Nanobody substitutions against Mesorhizobium Msr2443

The starting design was a 116-residue nanobody (VHH) set against a mostly helical patch of the Msr2443 protein from Mesorhizobium. Structures and changes in binding all came from computation, and none was checked by measurement.

Target sequence: MSEPTVAQATESIYASLRADNADIDVHIATLKAALAREGTKQAVFDPTKLAQNNRQGRKLMQAYFRQRGVSVSFSN

Starting nanobody: QVQLQESGGGLVQPGGSLRLSCAASGDISSIDIMGWYRQSPGKQRELVATIESDGYTDHVYSVKGRFTISRENAKNAWYLQMNSLKPEDTGVYYCHALLRRMGQSWGQGTQVTVSS

Folding the sequences together gives this model.
Amino acid sequence: MSEPTVAQATESIYASLRADNADIDVHIATLKAALAREGTKQAVFDPTKLAQNNRQGRKLMQAYFRQRGVSVSFSN
Amino acid sequence: QVQLQESGGGLVQPGGSLRLSCAASGDISSIDIMGWYRQSPGKQRELVATIESDGYTDHVYSVKGRFTISRENAKNAWYLQMNSLKPEDTGVYYCHALLRRMGQSWGQGTQVTVSS
Repeated sequence: MSEPTVAQATESIYASLRADNADIDVHIATLKAALAREGTKQAVFDPTKLAQNNRQGRKLMQAYFRQRGVSVSFSN
Repeated sequence: QVQLQESGGGLVQPGGSLRLSCAASGDISSIDIMGWYRQSPGKQRELVATIESDGYTDHVYSVKGRFTISRENAKNAWYLQMNSLKPEDTGVYYCHALLRRMGQSWGQGTQVTVSS
């Protein structure tokens, strides 16, 4: 038994986004718990792996996650 | 499911003002973030402003100081106050809702034309 790492939870978010947001709220909660366990303040996503890789989509993702207690940034 | 209906578009002279309204019906409690988008002729649809459920607002740079998104909770209605309008603001304005599970709902759009 093991709890997901930030990296594993991040990969689950990518998979959810590709699957029409399947279980996205559950995966965000899992990511939040992983961030807390690892002491990490922000979840970092590769924008090229997002289903919607444009400025508007990234802003909406950040706002949606922020309301659920997850700060999101994007790698260069 | 959420249904959105825009109103308040029209023809206005440069420097004028319009107030767009968005009425929401259906599962209102599922609305997480409301937004206004616009699509000008020959261009892609672009974000104009958002308002979050806690009241936090954000506006794109090109409309800051001129446009204000707001909400009237008692009426399940959202507004975009547009002042100091420019010809560049011409386009179809869409109300948009981001719902639980990142679902999206769009209105049908309302035409705004800024011309002398």

Numbering runs sequentially along each chain, without an antibody scheme. In CDR1, D32 and I33 lay against target Y64 and A63, and D32 formed a salt bridge with R68. In CDR2, E52 and D58 paired with target R66 and K59, while E52 and S53 hydrogen-bonded to Q67. CDR3 placed L98 against target L60 and Y64, and M102 against I24 and Y64, with backbone hydrogen bonds from R101 and M102. Framework L47 rested on target Q56. Substitutions below are always in the nanobody.

Round 1. L98I/M102K changed two hydrophobic CDR3 residues, which covered target L60, I24 and Y64 between them. Predicted binding was far worse than for the starting design. No reliable pose emerged. A lysine charge probably suited this nonpolar patch poorly, though isoleucine's different branching could also have mattered.

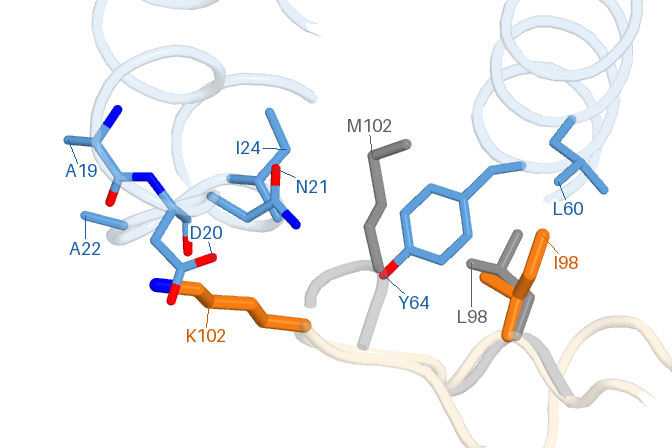
L98I/M102K overlaid on the earlier pose near target I24, L60 and Y64, with old side chains gray, new ones orange and target residues blue. Each close-up shows one of several predicted models, with close polar atoms joined by dashes; only those that persist from model to model count as bonds in the text.

Round 2. E52D/R101L altered the CDR2 glutamate that held target R66 and Q67, and the CDR3 arginine whose backbone bonded to N21, D25 and Y64. The result was a large predicted loss, with no dependable placement on the target. Aspartate is one carbon shorter and may have fallen short of its partners, but the two effects could not be separated.

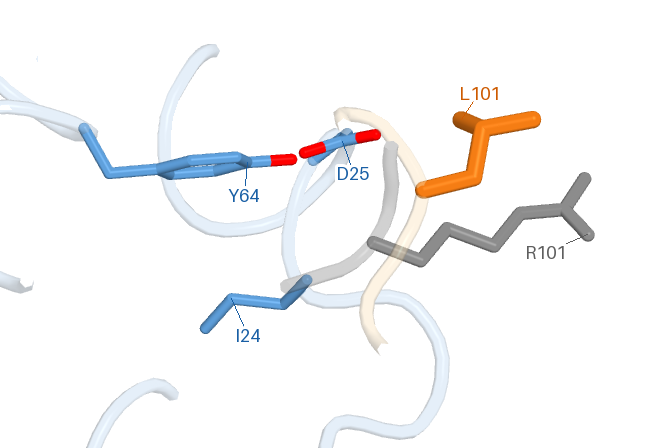
R101L overlaid on the earlier pose, beside target I24, D25 and Y64.

Round 3. I33V/Y56R replaced the CDR1 isoleucine on target A63 and a CDR2 tyrosine that only grazed R66. Predicted affinity was higher, and this became the best design so far. V33 just brushed A63 and Q67, while R56 lay against target R66 despite their like charges. Arginines can stack, and the nearby nanobody E52 might have offset the repulsion, but neither substitution was tested alone.

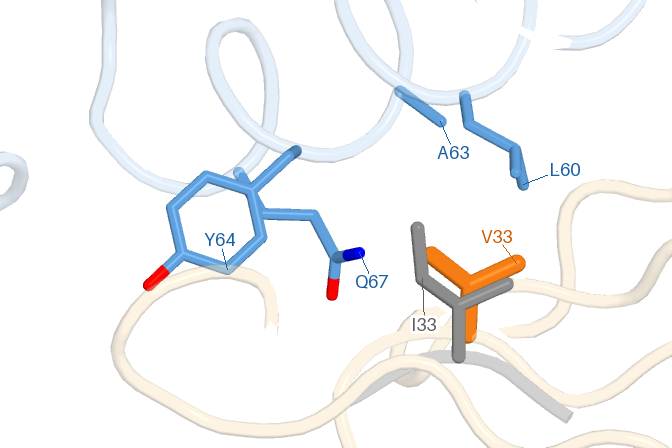
I33V with target L60, A63, Y64 and Q67.

Round 4. In D32A/M102F, the aspartate had touched target Y64 and Q67 and paired with R68, and the methionine had rested against I24 and Y64. The variant was predicted to bind far worse than the best design so far. Its pose was too uncertain to read. The missing salt bridge or a rigid ring replacing a flexible chain could have been responsible.

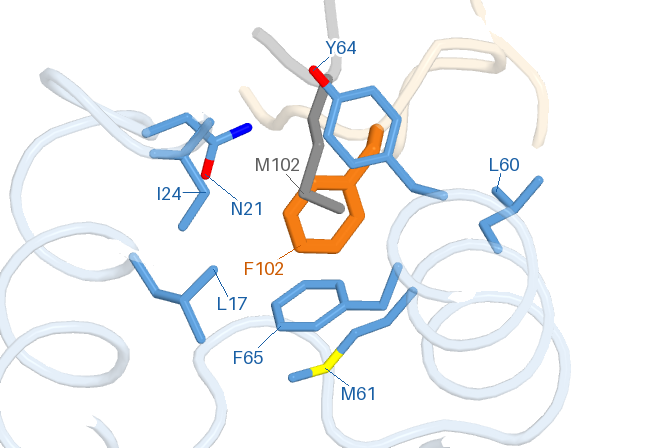
M102F among target L17, N21, I24, M61 and Y64.

Round 5. L98Y/R100F put aromatic rings in CDR3, where leucine had nestled against target L60 and Y64 and arginine had skimmed D25, Y64 and R68. Predicted binding was sharply reduced, and no trustworthy complex was obtained. Tyrosine may have been too bulky for the leucine's place, and phenylalanine may have fitted badly among charged neighbors.

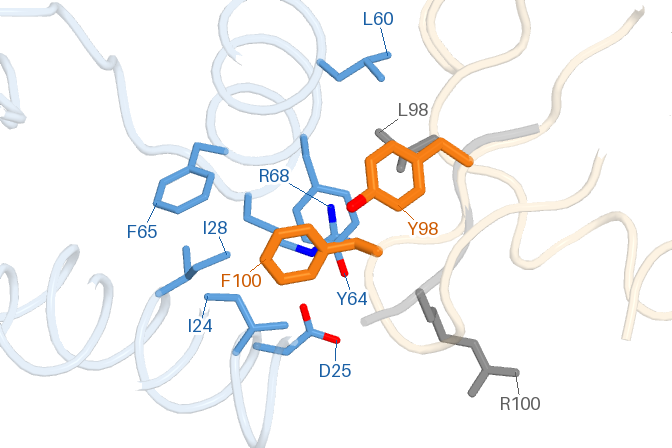
L98Y/R100F overlaid on the earlier pose, near target D25, L60, Y64 and R68.

Round 6. D32V/R101I introduced beta-branched residues at the salt bridge to target R68 and at the backbone bonds to N21, D25 and Y64. Predicted affinity was much lower, again without a credible pose. Branching next to the main chain restricts its shape, which might have hindered either loop.

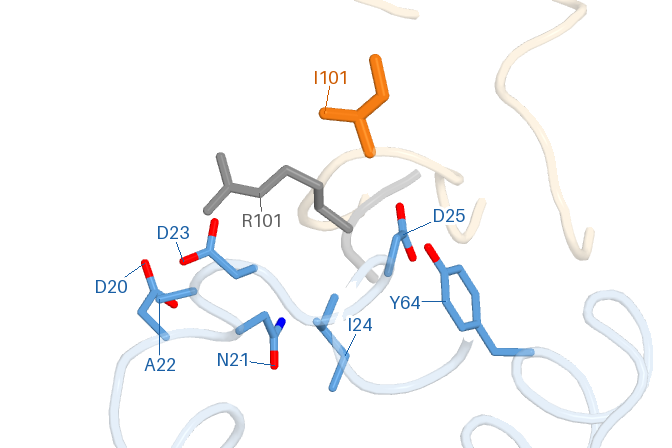
R101I overlaid on the earlier pose, near target N21, D25 and Y64.

Round 7. V33L/R101V enlarged the valine lightly touching target A63 and Q67, and shortened the arginine bonded through its backbone to N21, D25 and Y64. This was a predicted loss. L33 sat against A63, and V101 kept the bonds to N21 and Y64 but not D25. Nanobody Q104 gained a hydrogen bond to target Q56, while L47 left that residue and M102 lost its backbone bond to Y64. The shifts suggested a less favorable seating of CDR3.

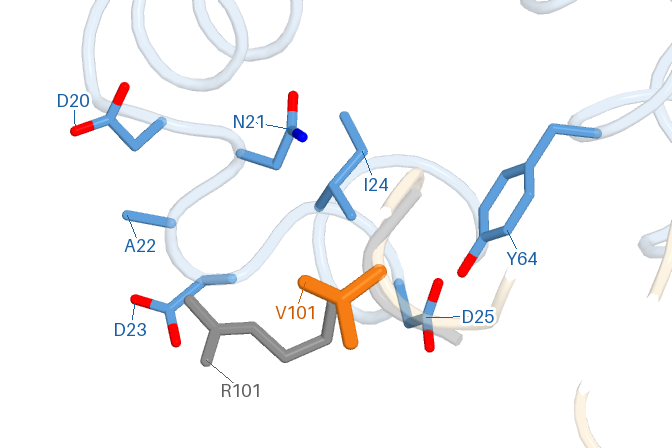
R101V beside target N21, D25 and Y64.

Round 8. R101V/M102I changed both CDR3 residues that offered backbone hydrogen bonds to target Y64, including the methionine lying against I24. The design was predicted to bind far worse and could not be placed with confidence. Since V101 had allowed a pose in round 7, suspicion fell on I102 or on having two beta-branched residues in a row.

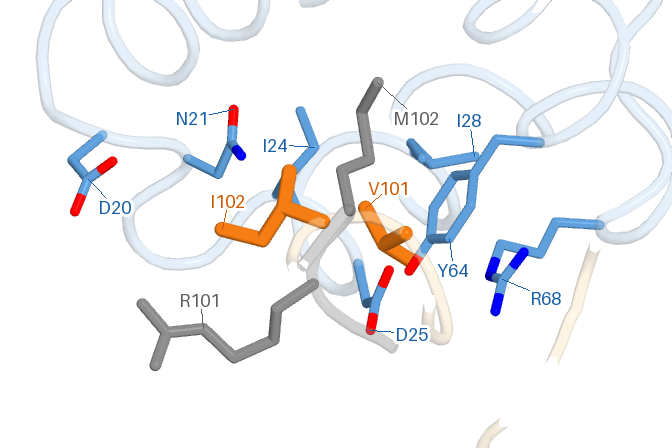
R101V/M102I overlaid on the earlier pose, near target N21, I24, D25 and Y64.

Round 9. L99Y/R101G exchanged a CDR3 leucine at the fringe of target Y64 and removed the side chain where the backbone bonded to N21, D25 and Y64. Predicted binding improved, making this the best design so far. Y99 remained peripheral, G101 kept only the bond to Y64, and M102 now reached target L17. Glycine's flexibility plausibly let the methionine settle better, although Y99 may have contributed.

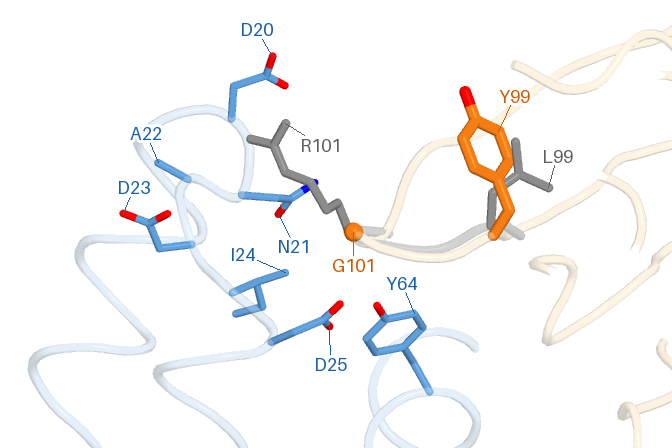
L99Y/R101G with target N21, I24, D25 and Y64.

Round 10. Y99I/Q104I involved two marginal CDR3 residues, the tyrosine near target Y64 and the glutamine near Q52 and L60. Predicted affinity was lower. I99 still only grazed Y64, and I104 made no lasting contact. At target Q56, framework L47 gained a backbone hydrogen bond while Y37 lost contact. These small changes offered no clear explanation.

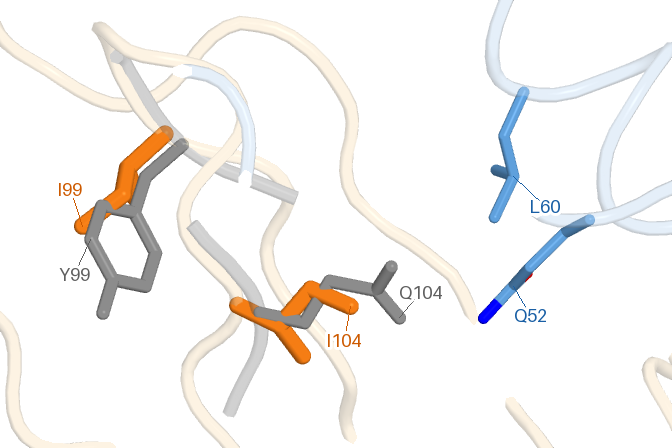
Y99I/Q104I with target Q52 and L60.

Round 11. D32A/M102F was tried again on the newer background, where D32 met target Y64 and R68, and M102 touched L17, N21, I24 and Y64. A large predicted loss followed. The nanobody took a different pose, with F102 against target L17, Q52, L60, M61, Y64 and F65, and A32 just brushing L60. The ring may have sought a different hydrophobic site at the expense of the original arrangement.

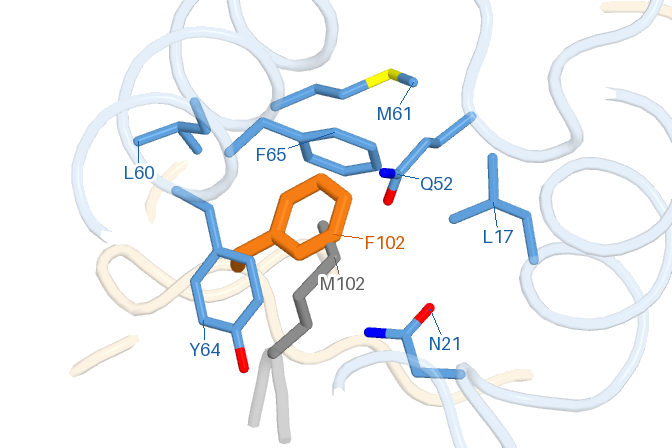
M102F among target L17, L60, M61, Y64 and F65.

Round 12. Y99M/R100K changed the tyrosine at the edge of target Y64 and the arginine loosely near D25, Y64 and R68. Predicted binding was essentially unchanged, so neither was kept. Both new residues made the same faint contacts, though nanobody Y37 came off target Q56. Position 99 seemed tolerant, and lysine preserved the positive charge at 100.

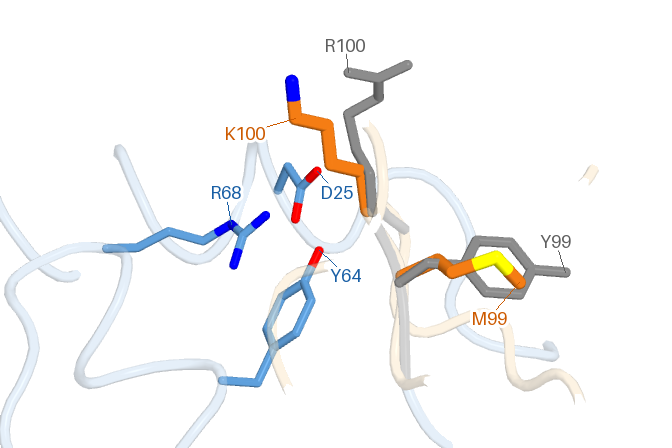
Y99M/R100K near target D25, Y64 and R68.

Round 13. G103R added a side chain at a CDR3 position with no persistent target contact. This single substitution gave a predicted gain and became the best design so far. R103 made no consistent contact in this model either, and L47 lost its contact with target K59, so the contacts did not explain the gain. Longer-range attraction to the target's acidic residues was one possibility.

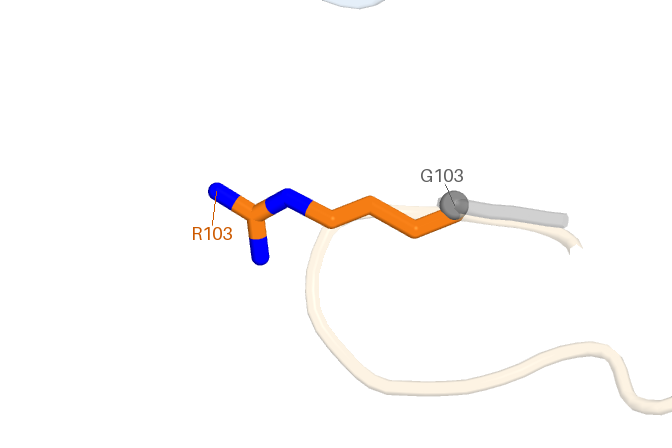
G103R, with no target residue close enough to be drawn.

Round 14. D32A/Y99I removed the aspartate that lay against target Y64 and Q67 and paired with R68, along with the tyrosine skimming Y64. The variant was predicted to bind better and took over as the best design so far. A32 stayed against Y64 and Q67, and I99 remained marginal. Nanobody V33 closed onto target A63, E52 onto R66, and L47 gained a backbone bond to Q56. A smaller residue at 32 may have allowed closer seating. The salt bridge was dispensable here, pointing to M102F as the likelier problem in rounds 4 and 11.

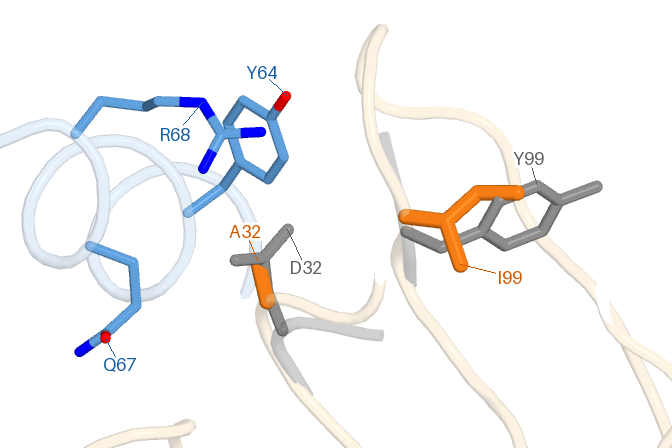
D32A/Y99I beside target Y64, Q67 and R68.

Round 15. D54L/R100Y replaced two charged residues, a CDR2 aspartate just touching target Q67 and the CDR3 arginine near D25, Y64 and R68. Predicted binding fell steeply. The new residues made the same light contacts, leaving the loss unexplained. Exposed hydrophobic surface or lost electrostatic attraction might have mattered.

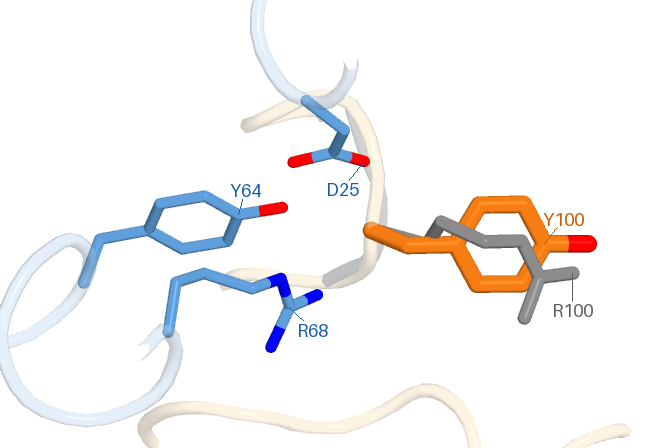
R100Y near target D25, Y64 and R68.

Round 16. A32G took away the CDR1 methyl group resting against target Y64 and Q67. Predicted affinity was lower. G32 only grazed Q67, and nanobody E52 lost both its hydrogen bond and its close contact with that residue. The methyl group probably filled a small space and helped steady the neighboring interactions.

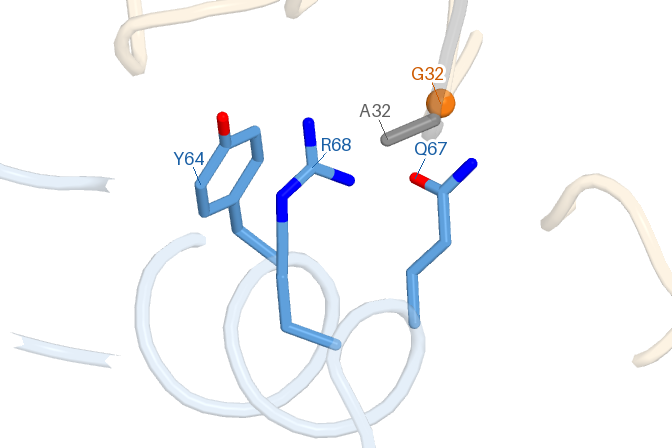
A32G with target Y64, Q67 and R68.

The best design overall came from round 14. It carried D32A/I33V/Y56R/L99I/R101G/G103R and was predicted to bind far better than the start, with a confidently modelled interface. In that final model, R103 formed a salt bridge and a hydrogen bond with target D20, which offered a possible reason for the gain in round 13.

Final nanobody: QVQLQESGGGLVQPGGSLRLSCAASGDISSIAVMGWYRQSPGKQRELVATIESDGRTDHVYSVKGRFTISRENAKNAWYLQMNSLKPEDTGVYYCHALIRGMRQSWGQGTQVTVSS

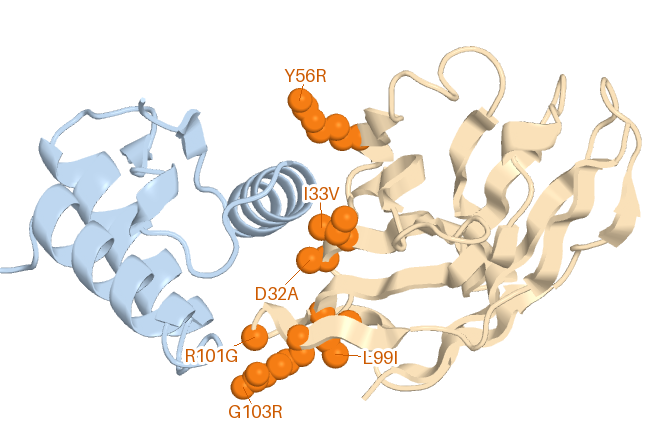
The final complex, with the target pale blue, the nanobody pale orange and side chains that differ from the start as orange spheres.

For this target, the predictions favor a close fit around Y64. On the nanobody, that means leucine at 98 against target L60 and Y64, flexible methionine at 102 against I24 and Y64, and glycine at 101, whose backbone bonds to D25 and Y64. In CDR1 they favor small nonpolar residues, alanine at 32 and valine at 33. The polar surroundings suit E52 facing target R66 and Q67, S53 facing Q67, D58 facing K59 and R103 facing D20. R56 is accepted beside target R66, framework L47 supports the contact at Q56, and position 99 appears permissive.

The predictions argue against glycine at 32, aromatic residues at 100, branched hydrophobic residues at 101, and the replacements tried at 52, 98 and 102. Apart from glycine at 32, those warnings come from paired substitutions, so the blame on any one residue remains an inference.